Scientist: An arginine on a helix, flanked by an isoleucine and a phenylalanine, marks this site on a bacterial cyclic nucleotide-binding domain-containing protein.

The target is: MADLKTREVKKDEILIHAGEADNDLYRVESGKFLAFHVTGSRIDPIKVCEPGKFLGTLRFFLDIKRVLYFVALEDSTVTIIPGDQMKEQFPPWLANIGKSLSAKILDNIKLITNVGVKRKGELMSPLSIEEQRHFFGLIKKD

The starting nanobody is: EVQLVESGGGVVQPGGSLRLSCVASRIISSLDFTAWYRQTPGNQRDWLATILEDDETFYADSVKGRFTVSRDNAKNTVYLQMNSLRPEDTALYYCRDEIGGYWGQGTLVTVSS

Modelled complex:
């Protein structure tokens, strides 16, 4: 039986950085996060993650480096789930479902960034210029 | 509908210079948050430089000191001044409206001896 630790994440703190190889999962206990993808200097918002959601699933299921950034939109808390520990508890058929769903999400992210999406009626609205400047500034700092 | 048009590409020798232009062709387009990218065949587009509405600029390490991005608001145009060009700078160059996510058509730069 694993004793899982919690972590406080301040507003505007980036919990998961794209391009990194760390493989922990996080469960949102309070607050909320924005998942976003970066192409050069463009920020594409993917999803707002509220309590009960898991962060970092693309790395976990696909065994690839982090694809998305996750930033706290307000002071938040998460439970840290060691990725290796969780993989050992998955039956193979469930892990395969997670992998298949994650691959489809990754393909959609690549389509958005590579096709130069002329998006109307997107479920998650594009960021305003002020929001783009804000999040771009966060990723350019340490 | 937003349309971005790049121009100024061409053939130059190593060590040469070119200035690329990116023009927004509609009054509803904005170059307030504009970036330059380049692409070689079979590869993803590489980010090069970004200019914000207040003229703050950011550069990829590979082009710092050689490339300069600037804007002329009166002409609704963003420029990329490329100096000290090298053969590895040969690519299609694109501008993108980073707010709307729209690309231009690209302009070809060839650096060869």
């Amino acid at each position: 039986m694993a004793d899982l630790k919690t972590r406080e994440v301040k507003k505007d703190e980036i919990l998961i950085h794209a391009g990194e190889a760390d493989n922990d999962l996080y469960r949102v206990e309070s607050g909320k996060f924005l998942a976003f993808h970066v192409t050069g200097s463009r920020i594409d918002p993917i999803k707002v993650c509220e309590p009960g959601k898991f962060l970092g699933t693309l790395r976990f299921f696909l065994d690839i480096k982090r694809v998305l950034y996750f930033v706290a939109l307000e002071d938040s808390t998460v439970t840290i789930i060691p990725g290796d520990q969780m993989k050992e508890q998955f039956p193979p058929w469930l892990a395969n479902i997670g992998k298949s769903l994650s691959a489809k999400i990754l393909d959609n992210i690549k389509l958005i960034t590579n096709v130069g999406v002329k998006r109307k009626g997107e479920l998650m609205s594009p960021l305003s210029i002020e929001e783009q400047r804000h999040f771009f500034g966060l990723i350019k700092k340490d | 509908e937003v349309q971005l048009v790049e121009s100024g590409g061409g053939v130059v020798q190593p060590g040469g210079s070119l200035r690329l232009s990116c023009v927004a062709s509609r009054i509803i387009s904005s170059l307030d948050f504009t970036a330059w990218y380049r692409q070689t065949p079979g590869n993803q587009r590489d980010w090069l430089a970004t200019i914000l509405e207040d003229d703050e600029t950011f550069y990829a390490d590979s082009v710092k000191g050689r490339f300069t991005v600037s804007r002329d608001n009166a002409k609704n145009t963003v420029y990329l001044q490329m100096n000290s060009l090298r053969p590895e700078d040969t690519a299609l160059y694109y501008c993108r409206d980073e707010i709307g996510g729209y690309w231009g058509q690209g302009t070809l730069v060839t650096v060869s001896s």

Numbering runs sequentially along each chain, without an antibody scheme. How do they meet?

Colleague: That arginine is the target's R133. The binder's CDR1 and CDR2 face its helix, which also carries I129, Q132, F136 and K140. CDR3 and the framework meet a strand and loop spanning target T39 to R42. All structures and binding outcomes here are computational estimates, not measurements.

Scientist: Assume D32→G/F33→L/D54→F enter CDR1 and CDR2. Is binding predicted to drop?

Colleague: Yes, sharply, with no reliable pose. In the baseline, our best design so far, binder D32 touches target I129, F33 contacts S41, Q132, R133 and F136, and D54 forms a salt bridge with R133. Losing both packing and charge pairing may be too much.

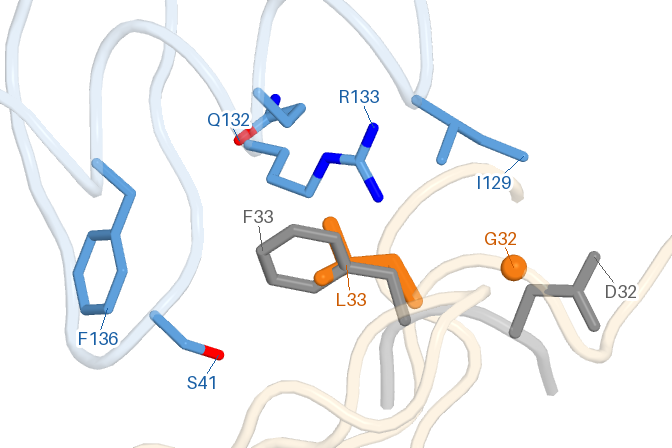
F33→L/D32→G near target S41, I129, Q132, R133 and F136, with old side chains gray, new ones orange and target residues blue. Each close-up shows one of several predicted models, with close polar atoms joined by dashes; the text counts only contacts that most of the models share.

Scientist: Does E53→D/I99→L hurt predicted binding?

Colleague: No, it is essentially unchanged, so the baseline stays. In CDR2, D53 turns a glancing contact into packing on target I129 and a salt bridge with R133. In CDR3, L99 keeps the backbone hydrogen bond to target R42 but loses Q132. Gains and losses may cancel.

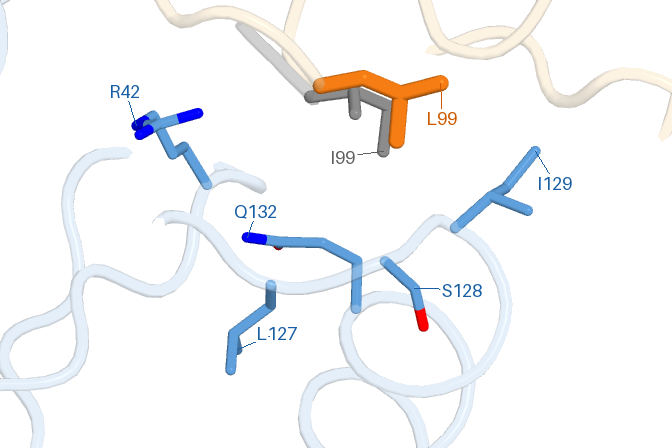
I99→L near target R42, I129 and Q132.

Scientist: Would E53→W/E98→Q/I99→L tighten or loosen the modelled grip?

Colleague: Loosen it greatly, leaving no dependable pose. Baseline E98, in CDR3, hydrogen-bonds to target S41 and the R42 backbone. Neutralizing it beside that arginine could be costly, as could a bulky tryptophan near the helix.

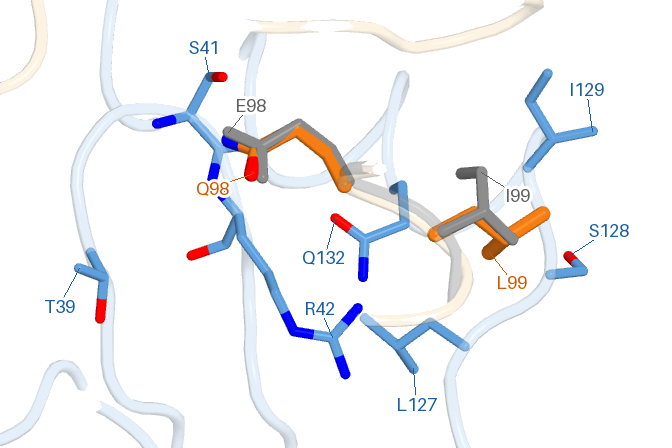
E98→Q/I99→L overlaid on the earlier pose, near target S41, R42 and I129.

Scientist: Could F58→W/I99→L cost the binder some grip?

Colleague: No, the predicted grip tightens, and this becomes the baseline. In CDR2, F58 reaches only target F136, while the larger W58 adds S41 and R133. Framework W47 gains S41 and F136 as binder F33 loses them, and L99 again gives up Q132. Broader aromatic packing may help, though neither mutation is tested alone.

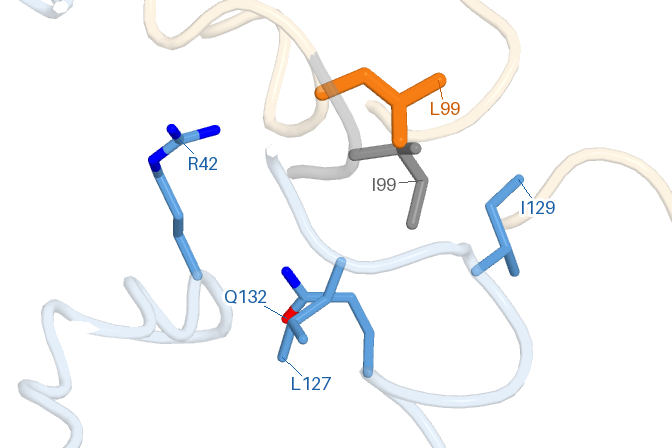
I99→L beside target R42, I129 and Q132.

Scientist: Assume D54→G/E98→K come in. Is binding predicted to fall?

Colleague: Yes, steeply, and no pose is trustworthy. Glycine cannot make D54's salt bridge to target R133, and lysine brings positive charge toward target R42. Both arginines plausibly prefer acidic partners.

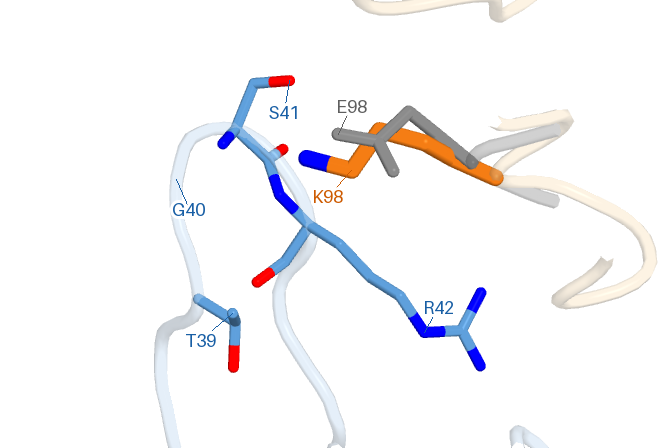
E98→K overlaid on the earlier pose, near target T39, S41 and R42.

Scientist: Does W58→Y/G100→W hurt?

Colleague: Yes, predicted binding suffers. Y58 keeps target F136 but loses S41 and R133, and binder W47 loses F136. In CDR3, G100 only grazes target R42, whereas W100 lies against P126. That contact apparently doesn't make up for the thinner packing.

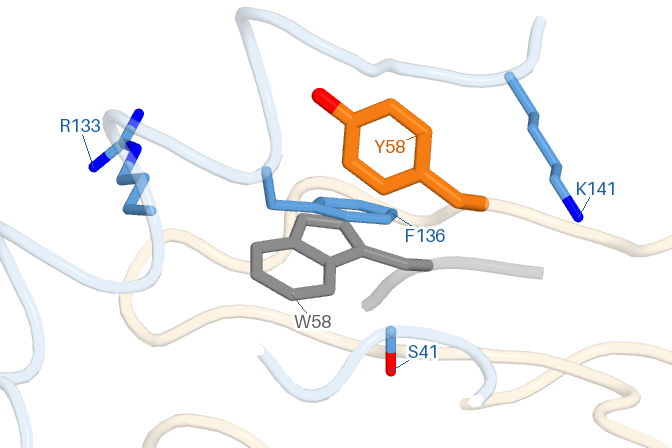
W58→Y near target S41, R133 and F136.

Scientist: Would R96→N/E98→D tighten or loosen the grip?

Colleague: The prediction is far looser, with no credible pose. Binder R96 starts out hydrogen-bonded to the target's T39 backbone, and E98 to S41 and R42. Aspartate keeps the charge, but both replacements are shorter, so reach may matter.

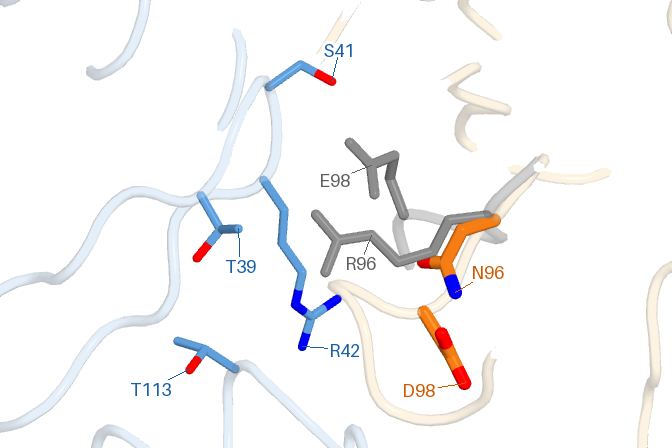
E98→D/R96→N overlaid on the earlier pose, near target T39, S41 and R42.

Scientist: Could L52→F/E53→D/W58→Y, all in CDR2, cost some grip?

Colleague: No, the modelled grip tightens, and all three carry forward. L52 touches only target R133, while F52 spans Q132, R133 and F136. D53 keeps the I129 contact and R133 salt bridge that E53 makes in this baseline, without its closeness to the target's negative E130. Y58 keeps F136 and trades S41 and R133 for K140. Tyrosine also appears in an earlier weaker trial, so its value may depend on its neighbours.

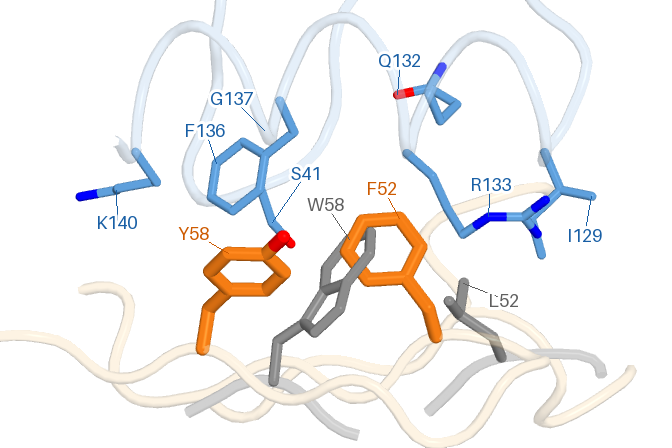
W58→Y/L52→F near target Q132, R133, F136 and K140.

Scientist: Assume D53→N/D54→F/L99→F are introduced. Is binding predicted to drop?

Colleague: Yes, drastically, and the pose becomes uncertain. Both aspartates pairing with target R133 vanish, while a ring replaces the leucine against I129. Lost charge pairing is a likely cause, though crowding could contribute.

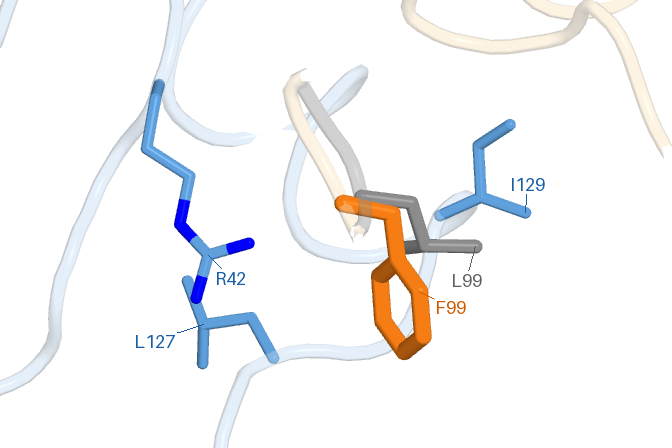
L99→F overlaid on the earlier pose, near target R42, L127 and I129.

Scientist: Does D32→S/F33→W/L99→F hurt?

Colleague: Yes, predicted binding falls heavily, with no convincing pose. Binder D32 only skims target I129, but F33 and L99 both pack against it. Enlarging the two together may overfill that space.

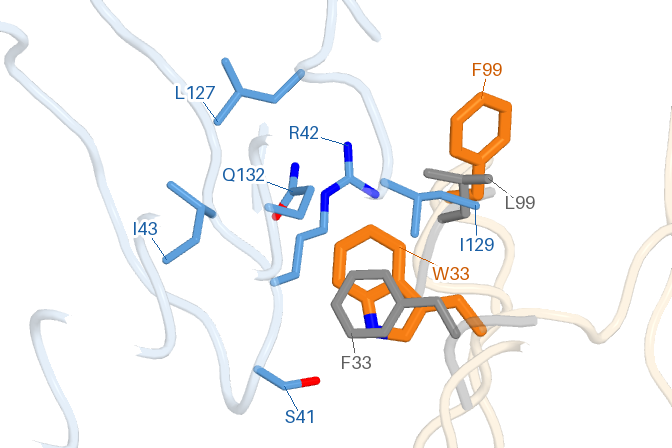
F33→W/L99→F near target S41, R42, I129 and Q132.

Scientist: Would T50→V/D53→P, in CDR2, tighten or loosen the predicted grip?

Colleague: Loosen it. V50 still touches target S41 and adds F136, but lacks threonine's hydroxyl for the S41 hydrogen bond. P53 keeps I129 and forfeits the R133 salt bridge. Binder W47 gains a hydrogen bond to S41, apparently too little compensation.

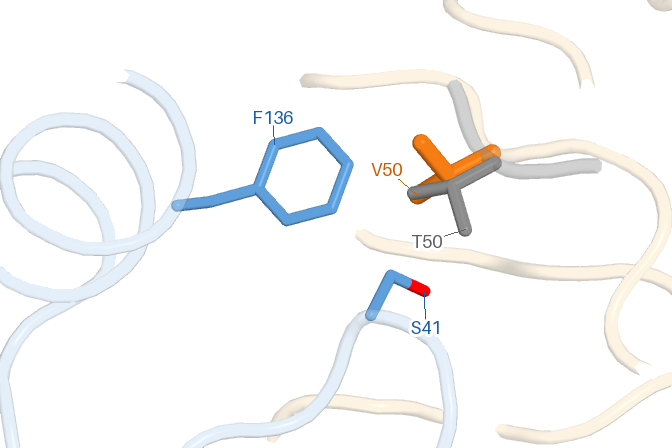
T50→V near target S41 and F136.

Scientist: Could F33→W/Y58→V/R96→M cost some grip?

Colleague: Yes, a great deal in the prediction, and no pose is secure. Binder R96 has only faint contacts by now. Valine removes the ring lying against target F136 and K140, and tryptophan may crowd I129 and Q132, so those seem likelier causes.

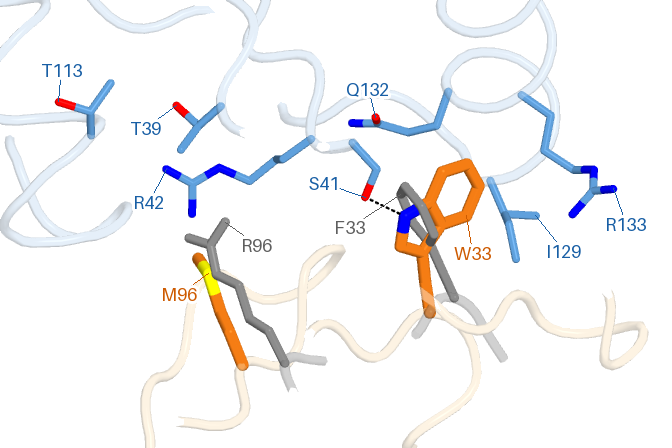
F33→W/R96→M near target T39, S41, R42, I129 and Q132.

Scientist: Assume F33→Y/G100→Q are made. Is binding predicted to weaken?

Colleague: Yes, it weakens, although Y33 adds hydrogen bonds to target Q132 and the S41 backbone. Q100, like glycine, hardly reaches target R42. Meanwhile binder F52 loses Q132 and Y58 loses K140, so the new bonds may come at the expense of packing.

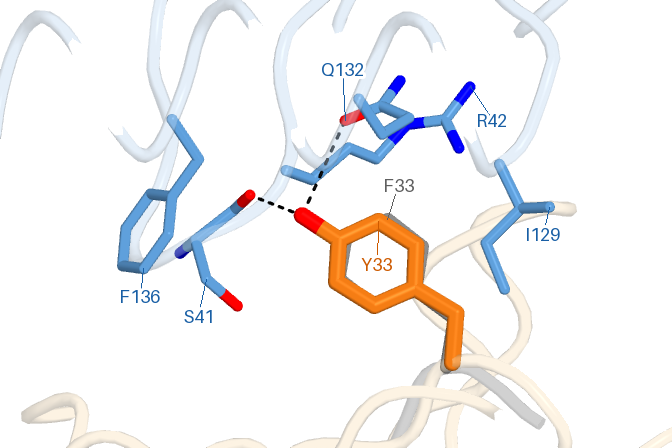
F33→Y near target S41, I129 and Q132.

Scientist: Does E56→V/R96→K hurt?

Colleague: No, it helps predicted binding and becomes the baseline. CDR2 position 56 has no lasting target contact before or after, and K96 sheds arginine's faint ones. Binder E98 gains packing on target R42 but loses a hydrogen bond to the S41 backbone. The contacts don't explain this gain.

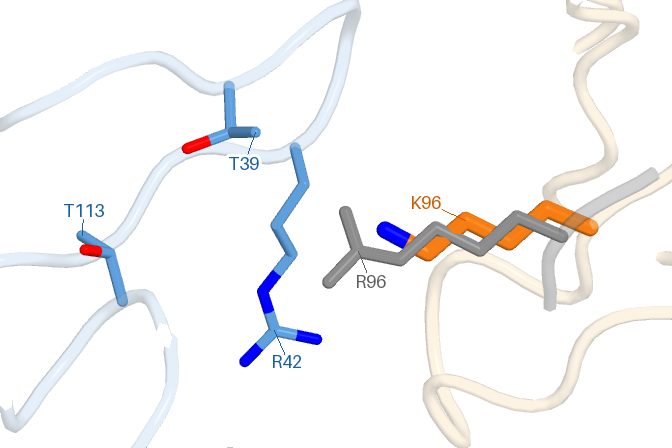
R96→K near target T39, R42 and T113.

Scientist: Would F52→L/D53→E tighten or loosen the grip?

Colleague: It is predicted to loosen greatly, with no reliable pose. Leucine removes the ring spanning target Q132, R133 and F136, and glutamate lengthens R133's acidic partner. Both are starting residues, so the intervening mutations may have made the binder depend on their replacements.

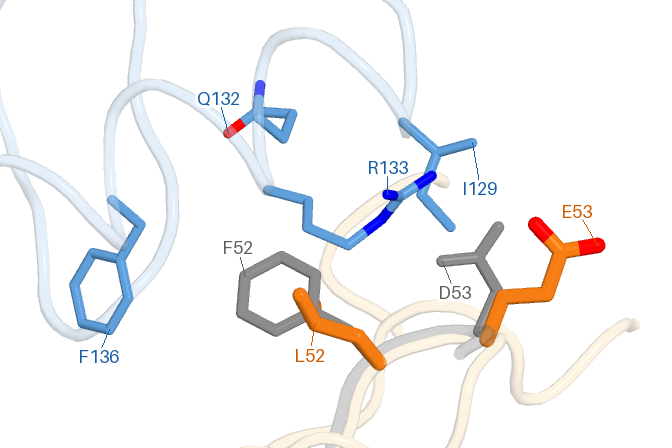
F52→L/D53→E overlaid on the earlier pose, near target I129, Q132, R133 and F136.

Scientist: Which design comes out best?

Colleague: The one carrying L52→F/E53→D/E56→V/F58→Y/R96→K/I99→L. It is predicted to bind far better than the start, with moderate confidence in its interface.

Its sequence is: EVQLVESGGGVVQPGGSLRLSCVASRIISSLDFTAWYRQTPGNQRDWLATIFDDDVTYYADSVKGRFTVSRDNAKNTVYLQMNSLRPEDTALYYCKDELGGYWGQGTLVTVSS

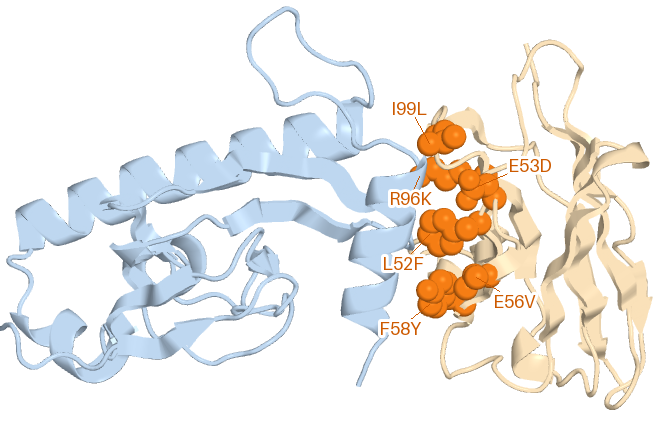
The final complex, with the target pale blue, the binder pale orange and side chains differing from the start as orange spheres.

Scientist: What does this target want from a binder?

Colleague: The predictions favor acidic partners for target R133, here binder D53 and D54, and aromatic rings around target F136, here W47, F52 and Y58. Target I129 suits moderately sized hydrophobic residues, F33 and L99. The target's S41 and R42 suit hydrogen bonding from T50's hydroxyl, E98's long acidic side chain and the CDR3 backbone.

Because the mutations come in groups, the cautions are inferences. The predictions argue against removing those acids, replacing E98, losing the rings at binder positions 52 and 58, or adding bulk at 33, 99 and 100.